A glutamate stands on a helix of the target, a carrier domain-containing protein from Thermobifida, with small and nonpolar side chains around it and an arginine one turn away. A nanobody lays its CDR3 loop across this spot. The structures and outcomes described here come from modelling and, however plausible, have not been tested by experiment.

Target sequence: MALMNQIETLSAEILPLVAEKCEVPDEVALDTAFDSLDLDSLALVELSVQLTKKFGVEVTDDELFTAGSVARVAELLATKGAHS

Starting nanobody: EVQLLESGGGLVQAGDSLRLSCAASGRTSIIGTMGWFRQAPGKEREFVAAIFWSDGTTYYADSVKGRFTISRDNAKNTVYLQMNSLKPEDTAIYYCAANKYELPLLIAHEDVYQYWGQGTQVTVSS

Structure prediction before any mutation:
Amino acid sequence: MALMNQIETLSAEILPLVAEKCEVPDEVALDTAFDSLDLDSLALVELSVQLTKKFGVEVTDDELFTAGSVARVAELLATKGAHS
Amino acid sequence: EVQLLESGGGLVQAGDSLRLSCAASGRTSIIGTMGWFRQAPGKEREFVAAIFWSDGTTYYADSVKGRFTISRDNAKNTVYLQMNSLKPEDTAIYYCAANKYELPLLIAHEDVYQYWGQGTQVTVSS
């Protein structure tokens, strides 16, 4: 439960940053594939910088591309020791 | 609100096979992952296997790879654990577990699983 709460809390903090880069931000859910949101490479680079600054852990655009959704980015951050 | 019910446990001899079932009910549309954990007497509960609901990708603990197979029947909201070449070390209570998300990095961490069955006993005698 504690780890799942961390995933959901991190997801809630990540979601608006992803949504602000999307044409249809209301369609972004925690498991929505980034591919389906038409997030381009510039958006992922910008997001990587924002997340690195916000959570104090290194996050690259390649890692965001590989993760592919808000929940999987939260999972990645949790494995790196990020806290909200 | 998801309820999980395990069945298929029992007493078998070393080398035997056994198939466990876990039926999900309630708000089953939210399930992203289903899997199995086990707890032997005096030990911590440990990951056994999991399957992603969307594409059927499977994960196994090293101790069971090649002997156990997880599969799913989406129409019945049910997962199965086929356990072959059973060993006394496989003796445990087997728990079905479910998670709303498909989280490959944390697949083996019980703390990401939100829904749990009551467990079914598997006993393998030598």
């Amino acid at each position: 439960m504690a780890l799942m709460n961390q995933i959901e809390t991190l997801s809630a903090e990540i979601l608006p940053l992803v949504a602000e880069k999307c044409e249809v931000p209301d369609e972004v859910a925690l498991d929505t594939a980034f591919d389906s949101l038409d997030l381009d490479s510039l958006a992922l680079v910008e997001l990587s910088v924002q997340l690195t600054k916000k959570f104090g852990v290194e996050v690259t655009d390649d890692e965001l591309f590989t993760a592919g959704s808000v929940a999987r980015v939260a999972e990645l951050l949790a494995t790196k020791g990020a806290h909200s | 609100e998801v309820q999980l019910l395990e069945s298929g446990g029992g007493l078998v001899q070393a080398g035997d096979s056994l198939r466990l079932s876990c039926a999900a009910s309630g708000r089953t549309s939210i399930i992203g992952t289903m899997g199995w954990f086990r707890q032997a007497p005096g030990k911590e509960r440990e990951f056994v296997a999991a399957i992603f609901w969307s594409d059927g990708t499977t994960y196994y603990a090293d101790s069971v790879k090649g002997r156990f197979t997880i599969s799913r029947d989406n129409a019945k909201n049910t997962v199965y654990l086929q356990m072959n070449s059973l060993k006394p070390e496989d003796t445990a209570i087997y728990y079905c577990a479910a998670n709303k998300y498909e989280l490959p990095l944390l697949i083996a961490h019980e703390d990401v699983y939100q829904y749990w069955g009551q467990g079914t006993q598997v006993t393998v005698s030598s």

Residues are numbered sequentially along each chain, not by an antibody scheme. The glutamate is the target's E75, which shares its helix with A71, R72, L76 and T79. Another helix contributes L3, M4, I7 and E8, and a loop adds L30 and D31. Every edit is in the binder, and lies in CDR3 unless noted. Each variant is built on and compared with the reference, the best design so far, which at first is the starting nanobody.

The first variant combines Y101F and L105R. The binder's Y101 rests against the target's M4, L30 and A71, while L105 lies along E75, L76 and T79 and hydrogen-bonds to E75 through its backbone. Predicted binding is much weaker, and the model cannot place the binder reliably. A charged arginine may suit the surface by L76 poorly, but its effect cannot be separated from the loss of the tyrosine hydroxyl.

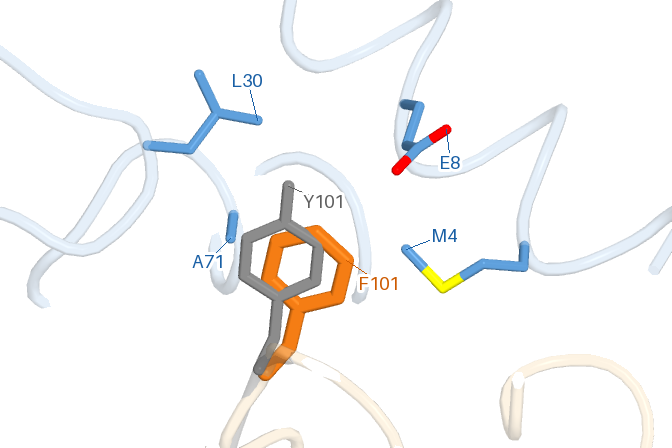
Y101F laid onto the reference pose near the target's M4, E8, L30 and A71, with the old side chain in gray, the new one in orange and target residues in blue. The close-ups each come from a single predicted structure, whose polar contacts are dashed; the description keeps to bonds found in a majority of the models.

D111I replaces an aspartate that touches the target's L3 and makes a backbone-to-backbone hydrogen bond with M1. This variant is predicted to bind far more weakly, and no dependable pose emerges. An isoleucine beside a leucine looks reasonable, so the contacts do not explain the result. The aspartate may help hold the loop in shape.

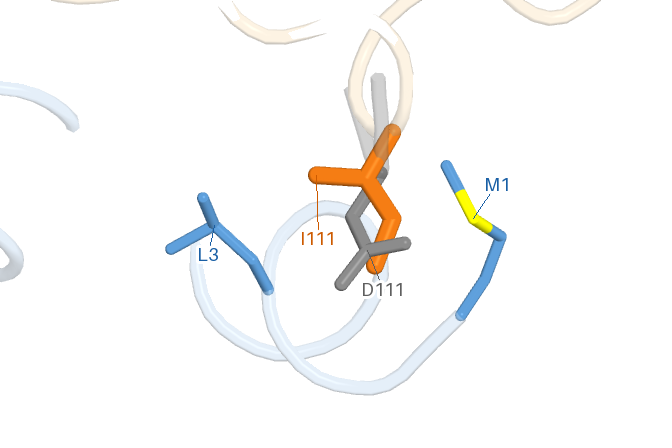
D111I with the target's M1 and L3.

L103M changes a leucine that sits against the target's A71 and E75. Predicted binding weakens. The methionine keeps E75 but leaves A71 for M4 and I7, while the binder's K100 loses its salt bridge to E8 and Q114 loses contact with M4. The longer, unbranched chain apparently settles differently and disturbs its neighbors.

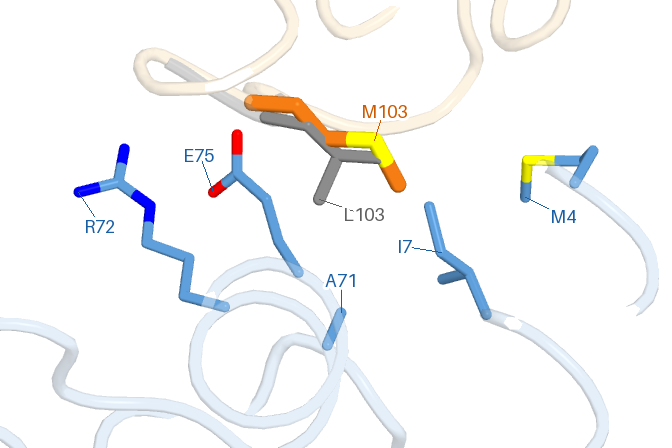
L103M among the target's M4, I7, A71, R72 and E75.

L106Q and V112L come together. L106 spans both target helices, touching L3, I7, E75 and T79 with a backbone hydrogen bond to E75, and V112 touches L3. The pair gives weaker predicted binding. Glutamine keeps the hydrogen bond but gives up I7 and T79, L112 shifts to M4, and the binder's E102 loses its salt bridge to R72. Poorer nonpolar packing at 106 is a plausible cause, though either edit could contribute.

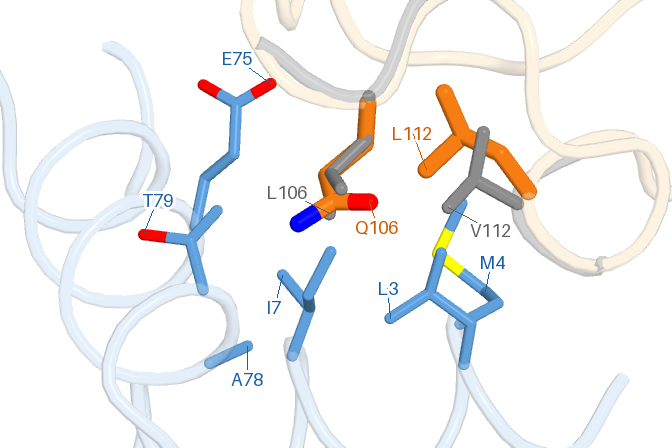
L106Q and V112L with the target's L3, M4, I7, E75, A78 and T79.

L105K and L106F alter the adjacent leucines that together cover the target's L3, I7, E75, L76 and T79. Binding is predicted to be much weaker, with no trustworthy placement of the nanobody. Lysine brings charge to a partly nonpolar surface and phenylalanine brings a rigid ring between the helices, and either might spoil the fit.

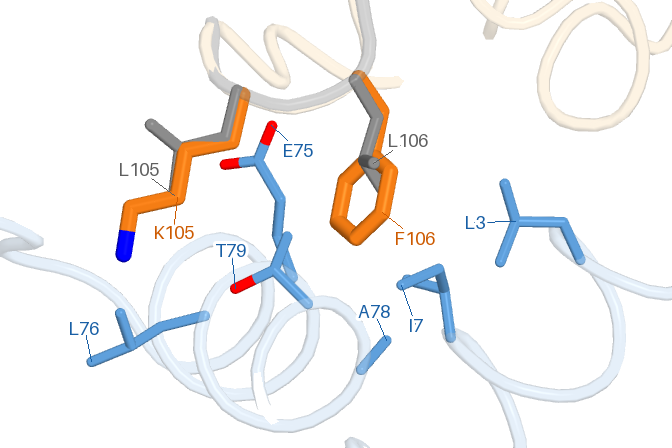
L105K and L106F laid onto the reference pose, with the target's L3, I7, E75, L76, A78 and T79.

L106E edits only the leucine that reaches the target's L3, I7, E75 and T79. Again predicted binding is far weaker, and the model settles on no clear pose. In the old position, a carboxylate would lie against nonpolar side chains and near the like charge of E75. Together with the glutamine variant, this suggests that the position needs a hydrophobic residue.

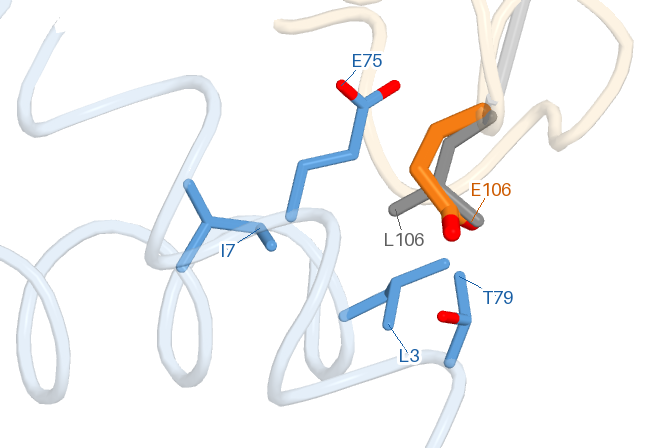
L106E laid onto the reference pose beside the target's L3, I7, E75 and T79.

L103K puts a lysine in place of the leucine on the target's A71 and E75. The result is much weaker predicted binding and an unresolved pose. A nearby glutamate does not guarantee a useful salt bridge: the lysine would probably have to shed water in a space that suits a compact hydrocarbon, and R72 carries a like charge close by.

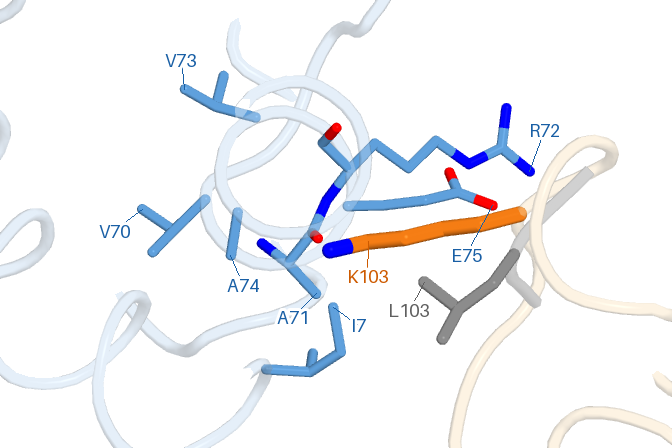
L103K laid onto the reference pose, with the target's I7, A71, R72 and E75 among the residues drawn.

P104V replaces a proline that leans on the target's R72. Predicted binding is stronger, and this variant becomes the reference. Valine keeps the R72 contact and adds a backbone hydrogen bond to E75, although the binder's E102 loses its salt bridge to R72. Proline has no amide hydrogen to donate, so the likely gain is a freed backbone NH that joins those of 105 and 106 around the glutamate.

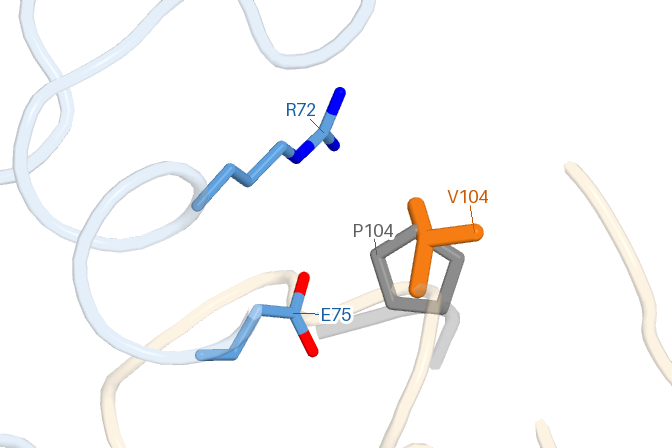
P104V with the target's R72 and E75.

F52I and L105F pair a CDR2 residue that only grazes the target's R72 with the leucine on E75, L76 and T79. Relative to the new reference, predicted binding is much weaker. I52 has no lasting contact with the target. F105 keeps its backbone bond and its contacts with E75 and L76 but trades T79 for A67 and R72, and the binder's L103 comes off A71. The ring may displace the loop, though the CDR2 edit could matter as well.

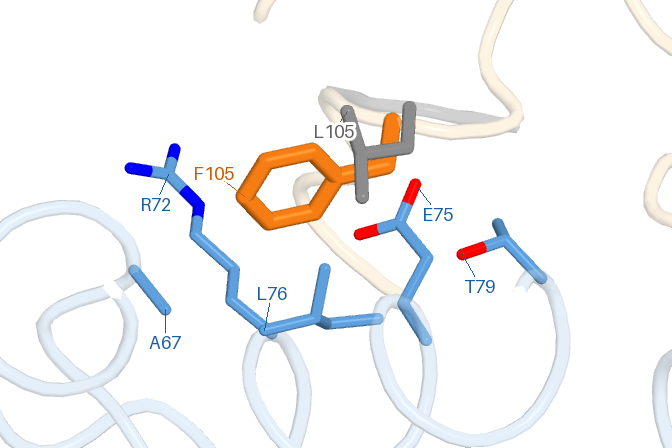
L105F with the target's A67, R72, E75, L76 and T79.

L103A and L105I change the leucine on the target's A71 and E75 and the one on E75, L76 and T79. This combination is also expected to bind far more weakly. Alanine hardly reaches E75, and isoleucine keeps the backbone bond but loses T79. The binder's Y101 abandons M4, E8 and L30 for I7 and E75, perhaps moving into space that the alanine leaves empty.

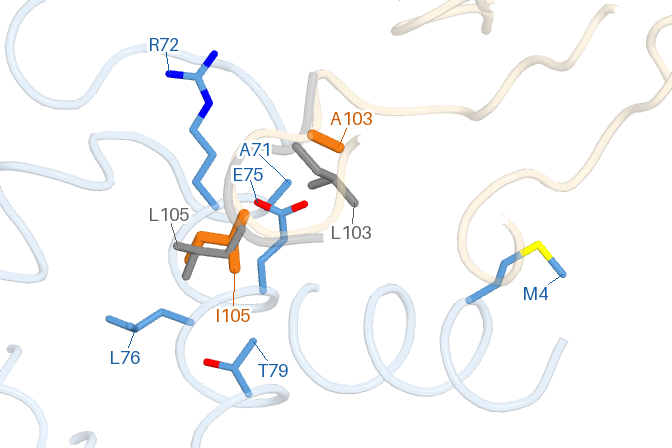
L103A and L105I with the target's M4, A71, R72, E75, L76 and T79.

Y101L and V104T are made together. In the current reference, Y101 touches the target's M4, E8 and L30 and hydrogen-bonds to E8, while V104 touches R72 and bonds to E75 through its backbone. Predicted binding strengthens, and both edits pass into a new reference. L101 nestles against M4, L30 and A71, and T104 retains the valine's contacts while adding a side-chain hydrogen bond to E75. The binder's N99 now meets M4, and the backbone of E102 bonds to D31. Leucine seems to suit the nonpolar patch and threonine offers a hydroxyl on a valine-like frame, but the credit cannot be divided.

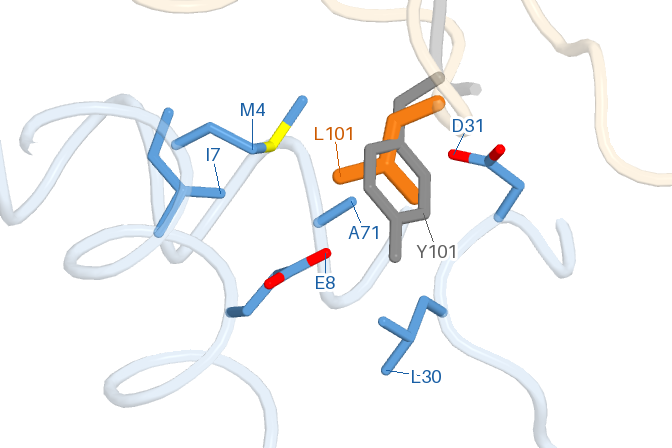
Y101L with the target's M4, I7, E8, L30, D31 and A71.

F52V and L105K replace the phenylalanine at the edge of the target's R72 and the leucine that now touches E75 and L76. Much weaker binding is predicted. V52 still skims R72, and K105 keeps the backbone bond and even reaches T79, but it forms no salt bridge with E75. The binder's N99 loses M4 and L103 loses A71. An unpaired charge, a smaller residue at 52, or both may unsettle the loop.

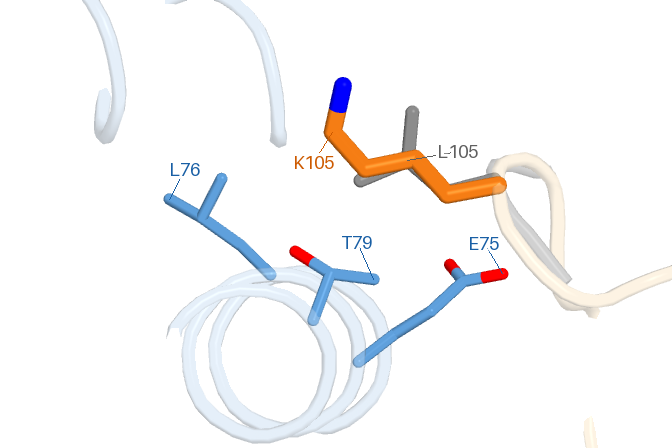
L105K with the target's E75, L76 and T79.

L103I and Q114Y edit the leucine on the target's A71 and E75 and a glutamine on M4. Predicted binding comes out far weaker. Isoleucine touches the same residues as leucine did, and tyrosine adds M1 and E8, with a hydrogen bond to the latter, so the contacts offer no explanation. Branching next to the backbone at 103 or the bulk at 114 might introduce strain.

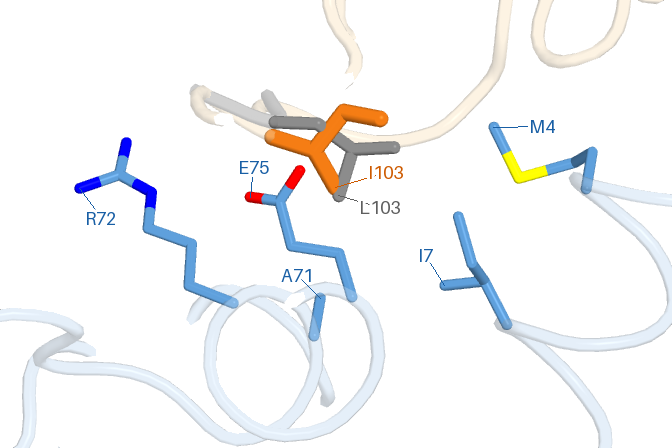
L103I with the target's M4, I7, A71, R72 and E75.

L101N exchanges the leucine on the target's M4, L30 and A71 for a polar residue of similar size. The model predicts much weaker binding. Asparagine keeps A71 and hydrogen-bonds to D31 but leaves M4 and L30, and the binder's N99 also parts from M4. The new hydrogen bond probably cannot repay the lost hydrophobic packing.

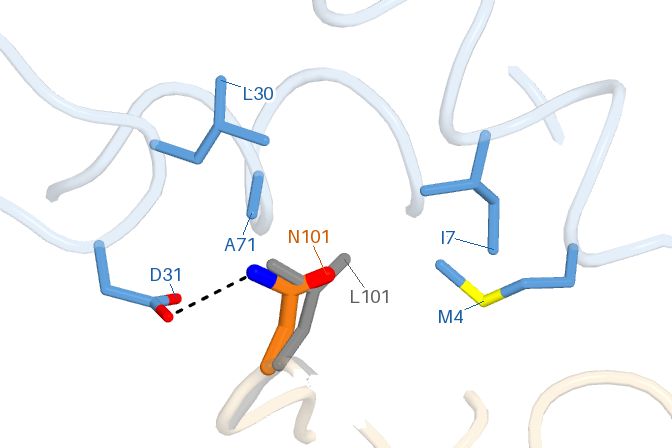
L101N with the target's M4, I7, L30, D31 and A71.

F52L and Q114E change the residue that brushes the target's R72 and the one that rests on M4. Predicted binding is weaker than for the reference. L52 remains marginal to R72, and E114 keeps M4 but brings its negative charge close to E8. Repulsion is one possible cause, confounded by the CDR2 edit.

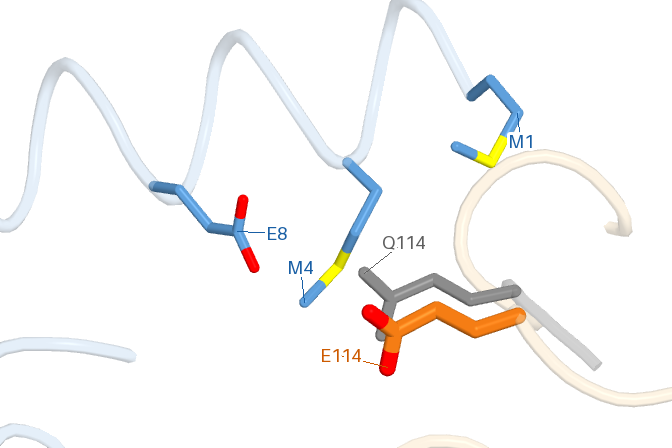
Q114E with the target's M1, M4 and E8.

F52L is then made alone, again replacing the ring that just reaches the target's R72. It too weakens predicted binding. The slight R72 contact persists, yet the binder's N99 loses M4, which hints that F52 supports the conformation of CDR3. The preceding outcome therefore need not come from Q114E, and the earlier F52 edits may have contributed to the losses seen alongside edits at 105.

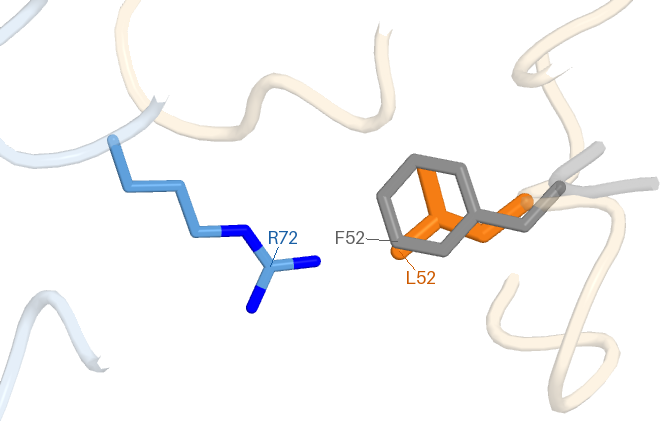
F52L beside the target's R72.

T104Y and Q114V replace the threonine that touches the target's R72 and hydrogen-bonds to E75, and the glutamine on M4. For this pair, predicted binding is weaker. Tyrosine keeps R72 and the backbone bond to E75 but not the side-chain bond, and valine still touches M4. The binder's E102 loses its bond to D31, and L103 takes over the I7 contact from L106. A hydroxyl on a long ring probably cannot stand in for that of threonine, though Q114V may share in the loss.

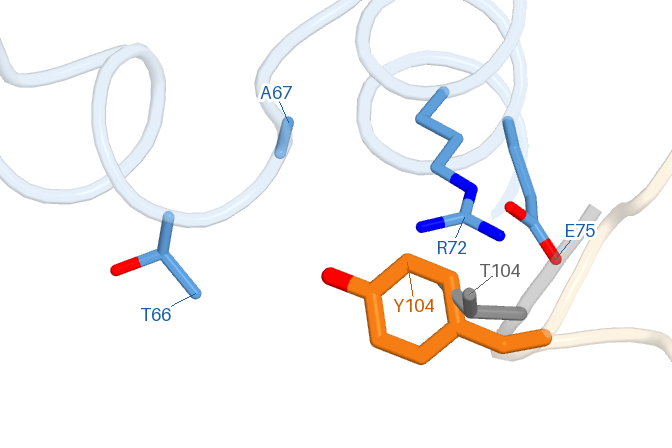
T104Y with the target's T66, A67, R72 and E75.

V112L and Q114H enlarge the residues on the target's L3 and M4, respectively. The variant is predicted to bind more weakly. L112 touches both L3 and M4 and H114 stays on M4, but the binder's L106 loses I7 and L103 picks up R72. That shift of L103 also accompanied the earlier V112L, so extra bulk here may nudge the loop, although neither variant isolates the edit.

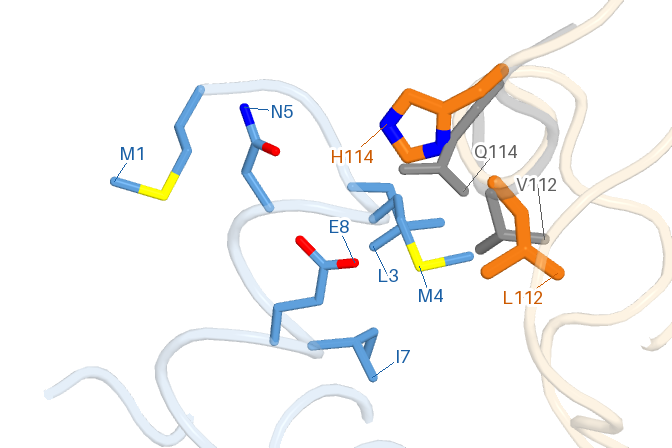
V112L and Q114H with the target's M1, L3, M4, N5, I7 and E8.

The best design overall is the reference produced by Y101L and V104T, which differs from the start by Y101L and P104T. Its predicted binding is stronger than that of the starting nanobody, and its interface is modelled with moderate confidence.

Final nanobody: EVQLLESGGGLVQAGDSLRLSCAASGRTSIIGTMGWFRQAPGKEREFVAAIFWSDGTTYYADSVKGRFTISRDNAKNTVYLQMNSLKPEDTAIYYCAANKLELTLLIAHEDVYQYWGQGTQVTVSS

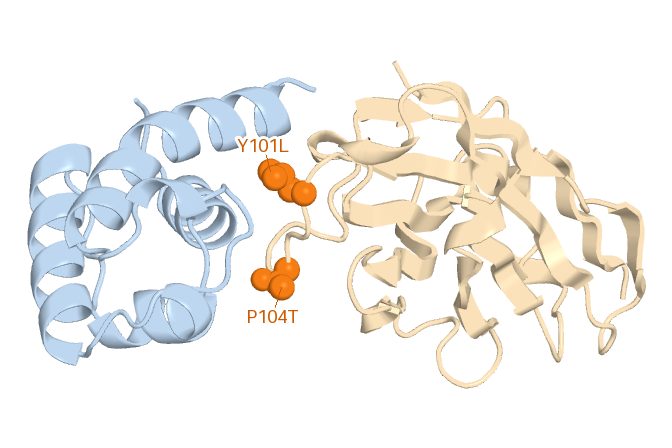
The whole final complex, with the target in pale blue, the binder in pale orange and the side chains that differ from the start as orange spheres.

Against this target, the predictions favor a loop that offers the backbone of binder positions 104 to 106 to E75, with a compact residue other than proline at 104 and, in the best design, a threonine hydroxyl completing the arrangement. Around it they favor leucines: 101 on the target's M4, L30 and A71, 103 on A71 and E75, 105 on E75 and L76, and 106 between L3, I7 and T79. The case for 105 is the least direct, since it was never edited alone. At the margins, the binder's K100 pairs with E8, the backbone of E102 bonds to D31 and R72, and N99, H109, D111, V112 and Q114 cover L3 and M4.

The predictions argue against polar or charged replacements for those leucines, even beside E75, and against replacing F52 or D111 merely because their contacts look modest. Added bulk at 112 or 114 brings no predicted benefit in the combinations tried, and a new contact seems to be worth little when it displaces the packing around the central glutamate.